The target is a MaoC family dehydratase from a Chloroflexota bacterium, and the sequence shown may be one domain of the protein. Its binding site combines a strand available for backbone pairing, a largely nonpolar helical surface and the neighbouring loops.

Target sequence: MGSVITDVMQSFIGAKSPPITYRVSHRDVARFNAAIRGVLPPVENDPDLEGNEAMIEANPLILRSFITAPFDPPFPEPFHDVLDGGSRFKFIRPVVAGDEITAVRKMQEIFEKSGRFGPMLFKITEVSYSDASGELVATQESTSISYGRPAGSV

Starting 68-residue minibinder: RFDADEPRELEVHRRGNELDVRANRPDAAALELARAAAALDFGLRARITSVVRREGDSLNVRVRLEPR

A model of the two together, with the target as the first chain:
């Protein structure tokens, strides 16, 4: 009978979030690496950052820590609960300390499936990470699955 | 190592207390990325407990949480 997907929701296909730009500092790289390993940062990461150390490569998953803006206007969420349907990363170029990275999220696909708790809304989005020259550094394609009680109900 | 003609790819799916990670180049760098992905999703107590080969060159890496 009725689809969960409205004309307003369909109009979001191809929509992009407002861009957010982050600077990748040497400190950010050191803190990320320490957090991944569960240890204190090495002492050599003391802020003696001279120009020649600006080429230190980051673990590329540091990009996942960069928040994207919500869509504007916001996506009209039909359900309260959300599941993570997985992510696919493409790493095209290394990220180095000193880089400025701009993150933009794009709505690629919207579709529905029936589930145990009624209809489920699937959204596939892609975050593009670009450098200061506008060149693509990486992408993250993600699937979210919305389900359960209607959003906005109390 | 990055290759402009063949980007490094990583597919990440959470299955309960496990993280299923696939890589198009299953080398030491892919394992490091898998550990980083697990740390982001499960915190610092995640460890790689098995590495499972799938479909040709692909590598499935399973990560399990350490007990509390």
């Amino acid at each position: 009978m009725g689809s969960v997907i409205t004309d307003v929701m369909q109009s979001f296909i191809g929509a992009k979030s407002p861009p957010i730009t982050y600077r990748v500092s040497h400190r950010d790289v050191a803190r990320f690496n320490a957090a991944i390993r569960g240890v204190l940062p090495p002492v050599e990461n003391d802020p003696d950052l001279e120009g020649n150390e600006a080429m230190i490569e980051a673990n590329p998953l540091i990009l996942r820590s960069f928040i994207t803006a919500p869509f504007d206007p916001p996506f009209p969420e039909p359900f309260h609960d959300v599941l993570d349907g997985g992510s696919r990363f493409k790493f095209i170029r290394p990220v180095v300390a000193g880089d400025e990275i701009t993150a933009v999220r794009k709505m690629q696909e919207i579709f529905e499936k029936s589930g145990r708790f009624g209809p489920m809304l699937f959204k596939i989005t892609e975050v593009s990470y670009s450098d200061a020259s506008g060149e693509l550094v990486a992408t993250q394609e993600s699937t979210s699955i919305s389900y359960g009680r209607p959003a906005g109900s109390v | 190592r990055f290759d402009a003609d063949e980007p490094r790819e990583l597919e990440v799916h959470r299955r309960g207390n496990e993280l299923d990670v696939r890589a198009n180049r299953p080398d030491a760098a892919a394992l490091e990325l898998a550990r980083a992905a697990a740390a982001l999703d499960f915190g610092l107590r995640a460890r790689i407990t098995s590495v499972v080969r799938r479909e040709g060159d692909s590598l499935n890496v399973r990560v399990r949480l350490e007990p509390r």

The binder's first strand pairs with target Ser87, Phe89 and Phe91, while its first helix lies against target Phe32, Ile36, Pro60, Leu61 and Arg64. Below, residues belong to the binder unless assigned to the target. All structures and changes in binding are computed, not measured. The starting design is the first lead.

## Candidate 1

Leu10 to Thr is combined with Ala36 to Leu. On the strand, Leu10 pairs with and packs against target Phe89; on the helix, Ala36 touches target Ile36 and Leu61.

Once these changes are made, the predicted interaction is severely undermined. No reliable binding arrangement emerges, so the contacts cannot show which change is responsible.

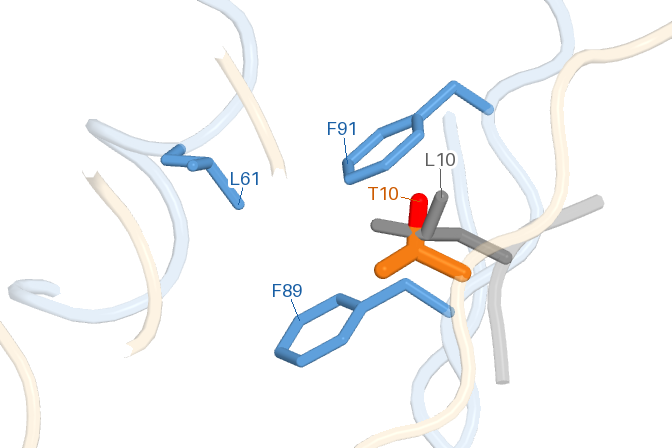
Leu10 to Thr near target Leu61, Phe89 and Phe91, with the old side chain gray, the new one orange and target residues blue. Dashes in these pictures mark polar contacts in a single prediction; the discussion ignores those that don't recur across predictions.

## Candidate 2

The changes are Ala39 to Val, at a helix position touching target Ile36, and Ile48 to Val, on the third strand with no lasting target contact.

With this pair, the modelled association improves, and the variant becomes the current lead. Val39 still meets target Ile36, and Val48 stays off the interface. A larger nonpolar group may cover the isoleucine better, but neither change is tested alone.

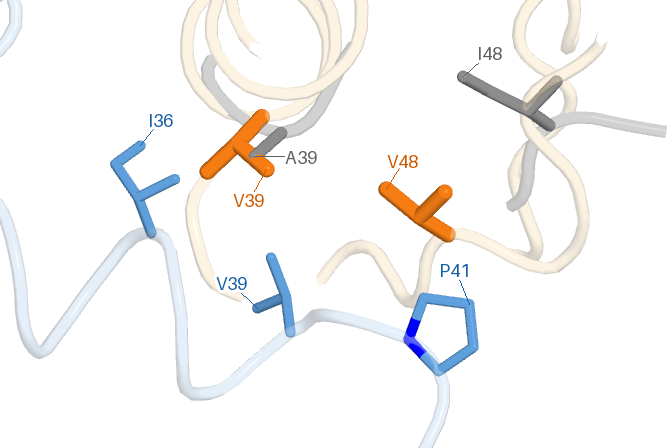
Ala39 to Val and Ile48 to Val, with target Ile36, Val39 and Pro41.

## Candidate 3

This candidate combines Glu9 to Asn, Asp41 to Gly and Arg47 to Leu. Strand residue Glu9 rests against target Lys90, helix residue Asp41 forms a salt bridge with target Arg64, and loop residue Arg47 has no stable partner on the target.

Against the current lead, predicted binding is far worse. Asn9 only grazes the target, and Gly41 and Leu47 make no regular contact. Losing hold of two basic target side chains may outweigh the packing gained at Leu10 and Glu11.

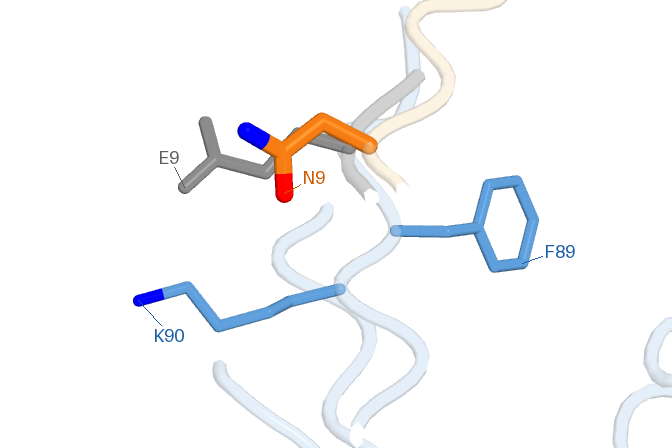
Glu9 to Asn, with target Phe89 and Lys90.

## Candidate 4

Ala46 to Ile alters a loop residue with no persistent target contact.

Of the two designs, the current lead is the better predicted binder. Ile46 also stays clear, yet Glu11 loses a salt bridge with target Arg88, and Leu40 leaves target Leu61. The added bulk may act indirectly, through the binder's own packing.

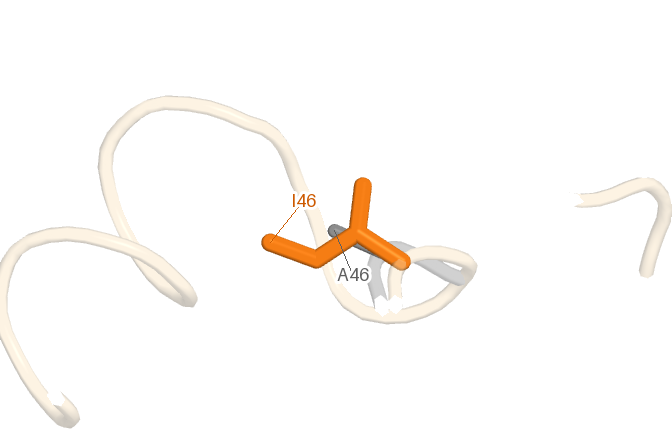
Ala46 to Ile, with no target residue near enough to draw.

## Candidate 5

Arg35 to Trp replaces a helix residue that only brushes target Ile36.

In short, the prediction is much worse. Trp35 hydrogen-bonds to the backbone of target Ile36 and packs against target Leu40 and Pro41, while the Glu11 salt bridge disappears. Accommodating the rigid ring may cost more than its new contacts return.

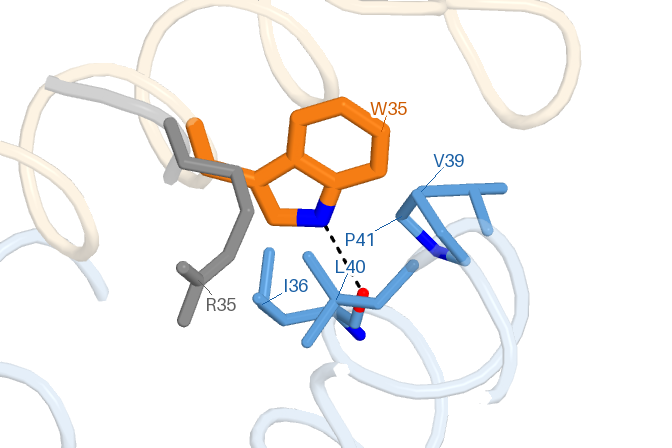
Arg35 to Trp, with target Ile36, Val39, Leu40 and Pro41.

## Candidate 6

Asp41 to Tyr replaces the helix residue that forms a salt bridge with target Arg64.

The predicted outcome is a gain of affinity, and this becomes the current lead. Tyr41 packs against target Arg64 and hydrogen-bonds to target Ser87. An aromatic ring suits the flat, charged end of an arginine, and may serve better here than a charge pair competing with water.

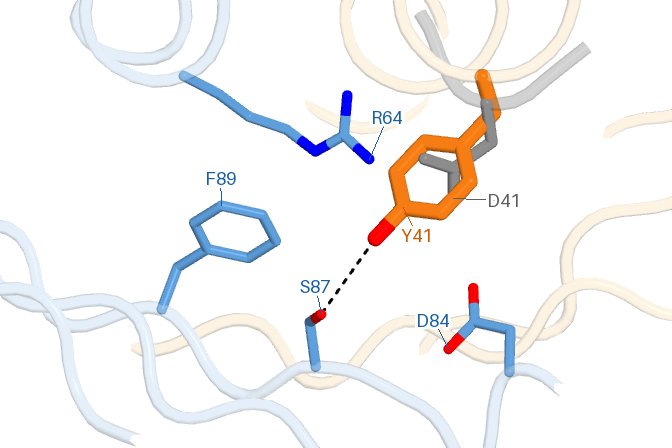
Asp41 to Tyr, with target Arg64, Asp84, Ser87 and Phe89.

## Candidate 7

The changes are Asp5 to Gly, Arg8 to Ile and Asn24 to Ser. Arg8 pairs with and packs against target Phe91; the other two lie in loops without sustained target contact.

Once they are made, the modelled interaction is greatly weakened. Ile8 keeps both interactions, the loop residues remain uninvolved, and Leu10 and Glu11 gain packing. The contacts do not explain the loss.

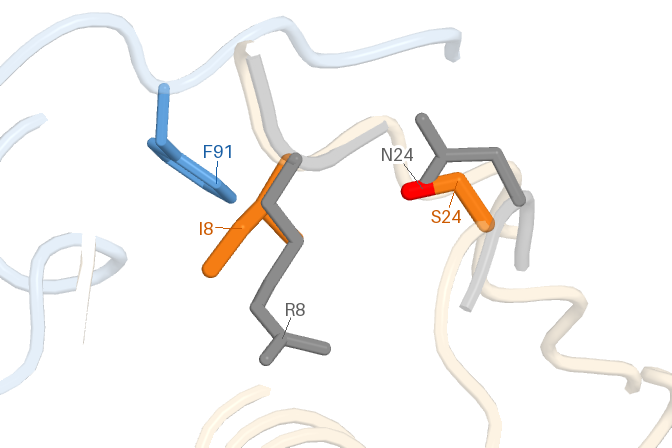
Arg8 to Ile and Asn24 to Ser, with target Phe91.

## Candidate 8

Leu33 to His and Val39 to Ile both fall on the helix. Leu33 touches target Pro60, Leu61 and Phe91, and Val39 here touches target Ala35.

With these changes, predicted association seems to hold, and the current lead stays. His33 gives up target Leu61, whereas Ile39 reaches target Phe32, Ala35 and Ile36. A loss and a gain may be cancelling.

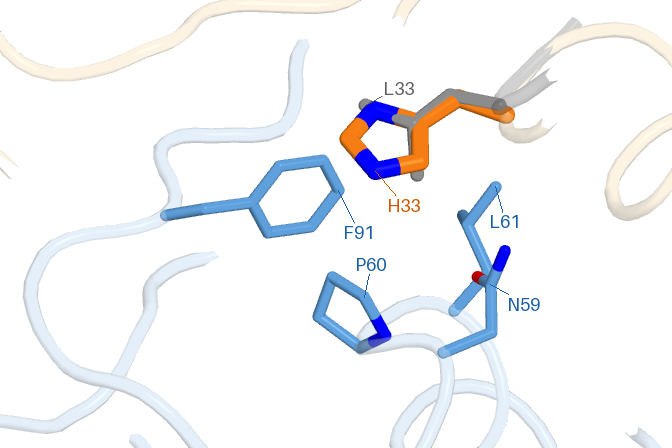
Leu33 to His, with target Asn59, Pro60, Leu61 and Phe91.

## Candidate 9

This candidate combines Pro26 to Ser, Ala29 to Leu and Leu44 to Pro. Loop residue Pro26 and helix residue Ala29 do not regularly meet the target, and loop residue Leu44 skims target Ala35.

Compared with the current lead, the variant is predicted to bind better, and it takes over. The changed positions gain no contacts, but Leu10 packs against target Leu61 and Phe89, and Glu32 gains a backbone hydrogen bond to target Asn59. The three changes together may seat the binder better.

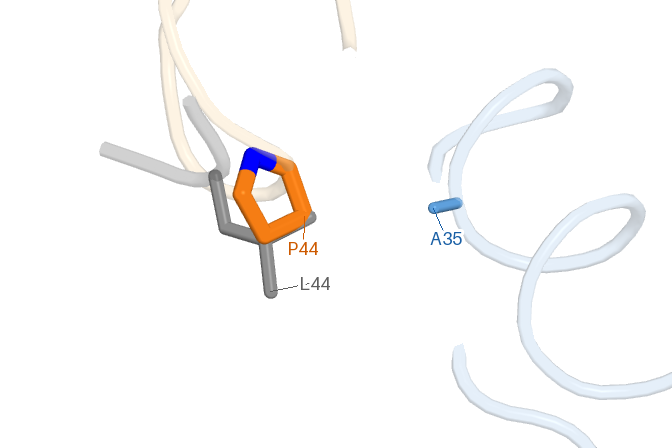
Leu44 to Pro, with target Ala35.

## Candidate 10

Ala36 to Leu now appears alone. The alanine sits against target Phe32, Ile36 and Leu61.

Of the two designs, the prediction favors the current lead. Leu36 adds target Asn59, but Leu10 loses target Leu61, Arg35 loses target Ile36, and Glu32 trades its backbone hydrogen bond to target Asn59 for one involving a side chain. Leucine probably crowds its neighbours. The larger loss in candidate 1 hints that Thr10 also hurt, although the backgrounds differ.

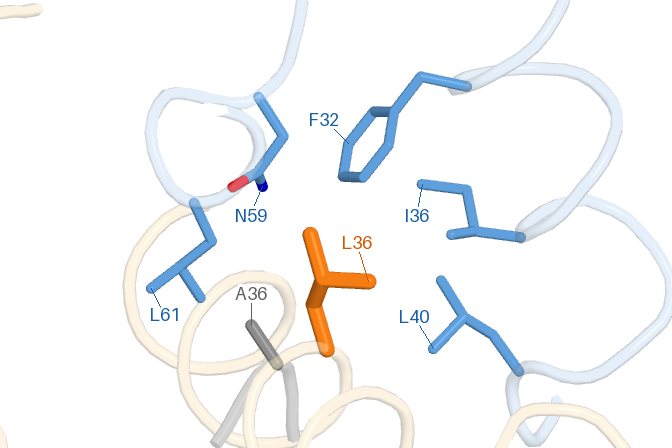
Ala36 to Leu, with target Phe32, Ile36, Leu40, Asn59 and Leu61.

## Candidate 11

The changes are Arg8 to Leu, Leu33 to Ile and Val39 to Ala. Arg8 engages target Phe91, Leu33 covers target Pro60, Leu61 and Phe91, and Val39 meets target Ala35 and Ile36.

In a word, the prediction is worse. Leu8 preserves the contacts at its position, but Ile33 loses target Phe91 and Ala39 loses target Ala35. Thinner helix packing could contribute, despite new contacts from Ala4 and Pro44.

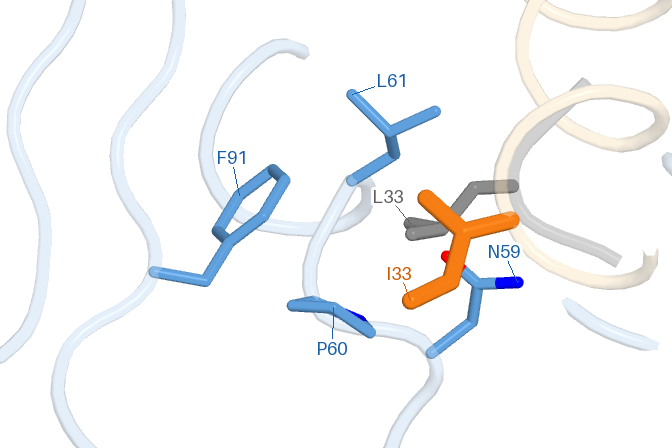
Leu33 to Ile, with target Asn59, Pro60, Leu61 and Phe91.

## Candidate 12

Pro7 to Ile, Glu9 to Ser and Leu10 to Phe alter the strand and the loop before it. Pro7 touches target Ile92, Glu9 target Lys90, and Leu10 target Leu61 and Phe89.

The predicted outcome is a large loss of affinity. Phe10 adds target Phe91, but Ile7 and Ser9 scarcely reach the target, and Phe2 loses target Ile92. Weaker support along the strand is a plausible cause.

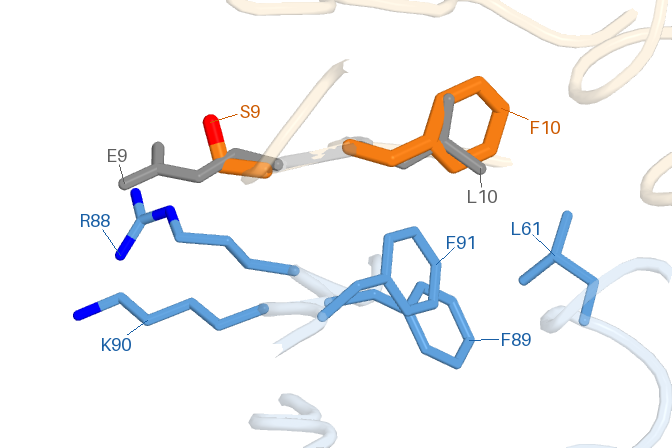
Leu10 to Phe and Glu9 to Ser, with target Leu61, Arg88, Phe89, Lys90 and Phe91.

## Candidate 13

Phe2 to Met accompanies Glu9 to Tyr and Leu33 to Tyr. From its loop, Phe2 contacts target Pro60, Phe91, Ile92, Arg93 and Pro94. Glu9 meets target Lys90, and Leu33 target Pro60, Leu61 and Phe91.

Once these changes are made, the computed interaction is badly undermined. Both tyrosines retain the old contacts, and Tyr9 adds target Arg88, but Met2 finds no stable hold. Losing the aromatic anchor is a likely cause, though it is not isolated.

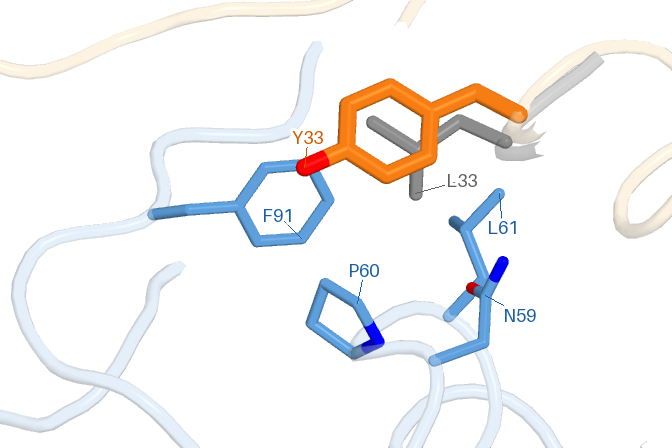
Leu33 to Tyr, with target Asn59, Pro60, Leu61 and Phe91.

## Candidate 14

The helix receives Leu29 to Phe and Leu40 to Val. Leu29 has no consistent target contact, while Leu40 touches target Phe32, Leu61 and Arg64.

With this pair, modelled association is about unchanged, and the current lead is kept. Val40 retains the same partners and Phe29 reaches target Pro60, but Leu33 loses target Leu61. Packing seems merely redistributed.

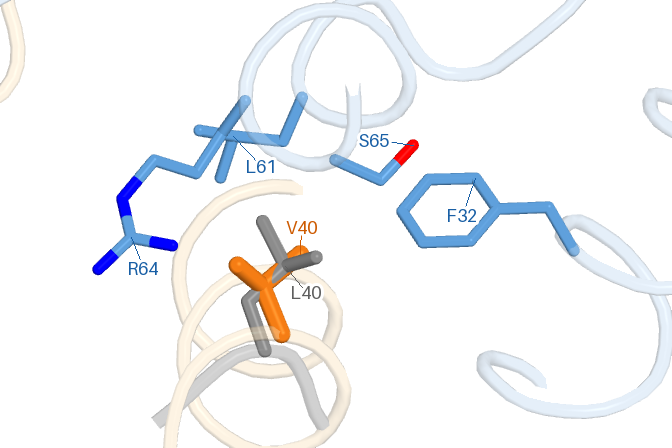
Leu40 to Val, with target Phe32, Leu61, Arg64 and Ser65.

## Candidate 15

Asp3 to Ala is paired with Ala36 to Val. Loop residue Asp3 grazes target Ile92, and Ala36 meets target Phe32, Ile36 and Leu61.

Against the current lead, predicted binding is worse. Ala3 gains a backbone hydrogen bond with target Ile92, while Val36 exchanges target Phe32 for Asn59. Glu32, Arg35 and Val39 lose contacts, suggesting a less well seated helix.

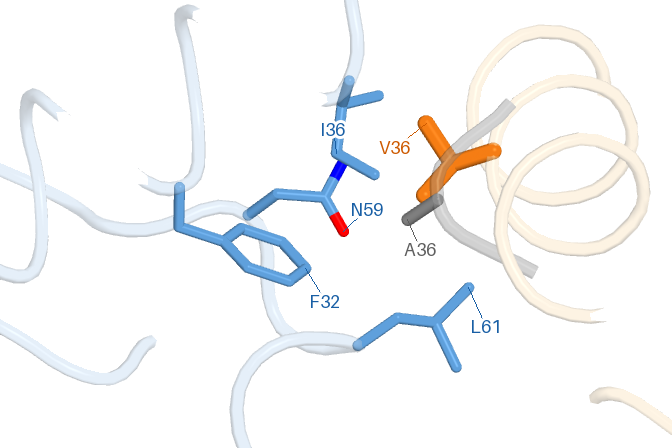
Ala36 to Val, with target Phe32, Ile36, Asn59 and Leu61.

## Candidate 16

Arg8 to Gln replaces the strand residue that pairs with and packs against target Phe91.

Of the two designs, the current lead is expected to bind better. Gln8 keeps both interactions, so contacts offer no explanation. Every candidate replacing Arg8 has lost ground, which suggests that its charge or length matters.

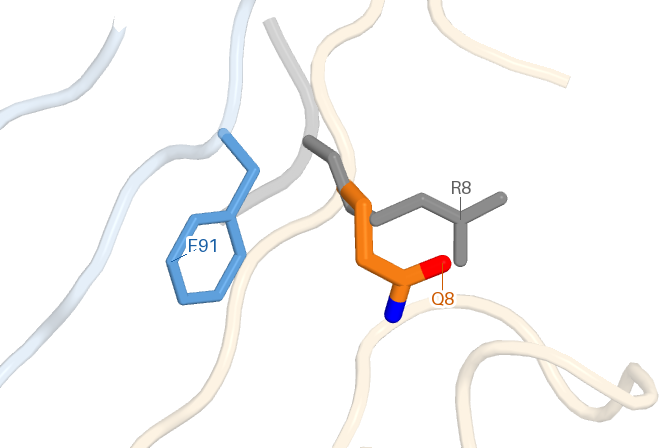
Arg8 to Gln, with target Phe91.

## Candidate 17

The changes are Glu11 to Ile and Ala36 to Asp. Strand residue Glu11 lies against target Arg88, and Ala36 against target Phe32, Ile36 and Leu61.

Summed up, the prediction is worse. Ile11 still touches target Arg88, but the binder shifts. Asp36 forms a salt bridge with target Arg37 and a hydrogen bond to target Asn59, leaving target Phe32 and Leu61. The charge may draw the helix away from its nonpolar seat.

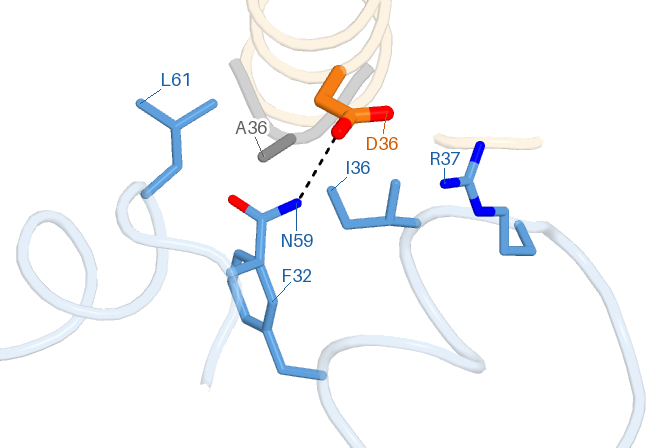
Ala36 to Asp, with target Phe32, Ile36, Arg37, Asn59 and Leu61.

## Candidate 18

Glu9 to Tyr is combined with Ala36 to Thr. Glu9 touches target Lys90, and Ala36 target Phe32, Ile36 and Leu61.

The predicted outcome is essentially no change in affinity, and the current lead remains. Tyr9 adds target Arg88. Thr36 keeps alanine's partners and hydrogen-bonds to target Asn59, perhaps compensating for the bond that Glu32 loses there.

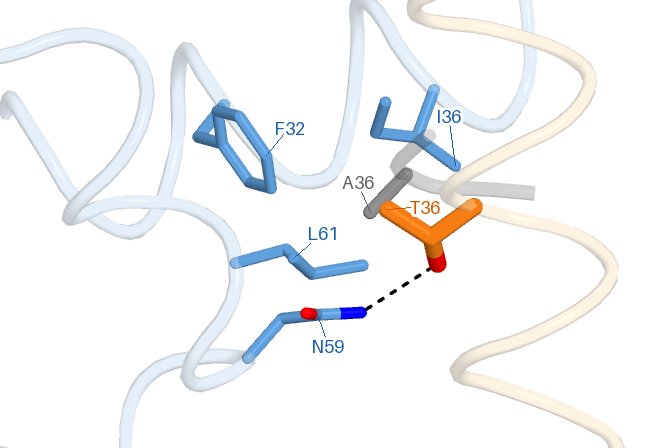
Ala36 to Thr, with target Phe32, Ile36, Asn59 and Leu61.

## What the predictions favor

The best design is candidate 9, which has a confidently modelled interface and is predicted to bind far better than the start. It carries Pro26 to Ser, Ala29 to Leu, Ala39 to Val, Asp41 to Tyr, Leu44 to Pro and Ile48 to Val.

Final sequence: RFDADEPRELEVHRRGNELDVRANRSDALALELARAAAVLYFGPRARVTSVVRREGDSLNVRVRLEPR

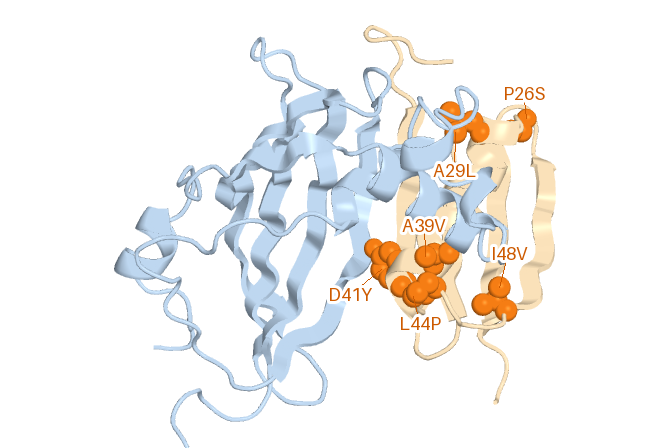
The final complex, with the target pale blue, the binder pale orange and side chains that differ from the start as orange spheres.

The predictions favor a strand whose positions 8, 10 and 12 pair with target Phe91, Phe89 and Ser87. It does best with arginine at 8, leucine at 10 and a side chain at 9 long enough to lie against target Lys90. Ahead of it, aromatic Phe2 and Pro7 cover the target's loop around Ile92.

On the helix, they favor nonpolar residues at 33, 39 and 40, and a small one at 36, facing the target patch around Phe32, Ile36 and Leu61. Tyrosine at 41, against target Arg64, is the only improvement shown by a single change.

They disfavor tryptophan at 35, isoleucine at 46, and leucine or glutamine at 36 and 8 respectively. Evidence from combined changes also argues against valine or aspartate at 36, short side chains at 9 and methionine at 2. Added contacts tend not to help when they disturb the packing already in place.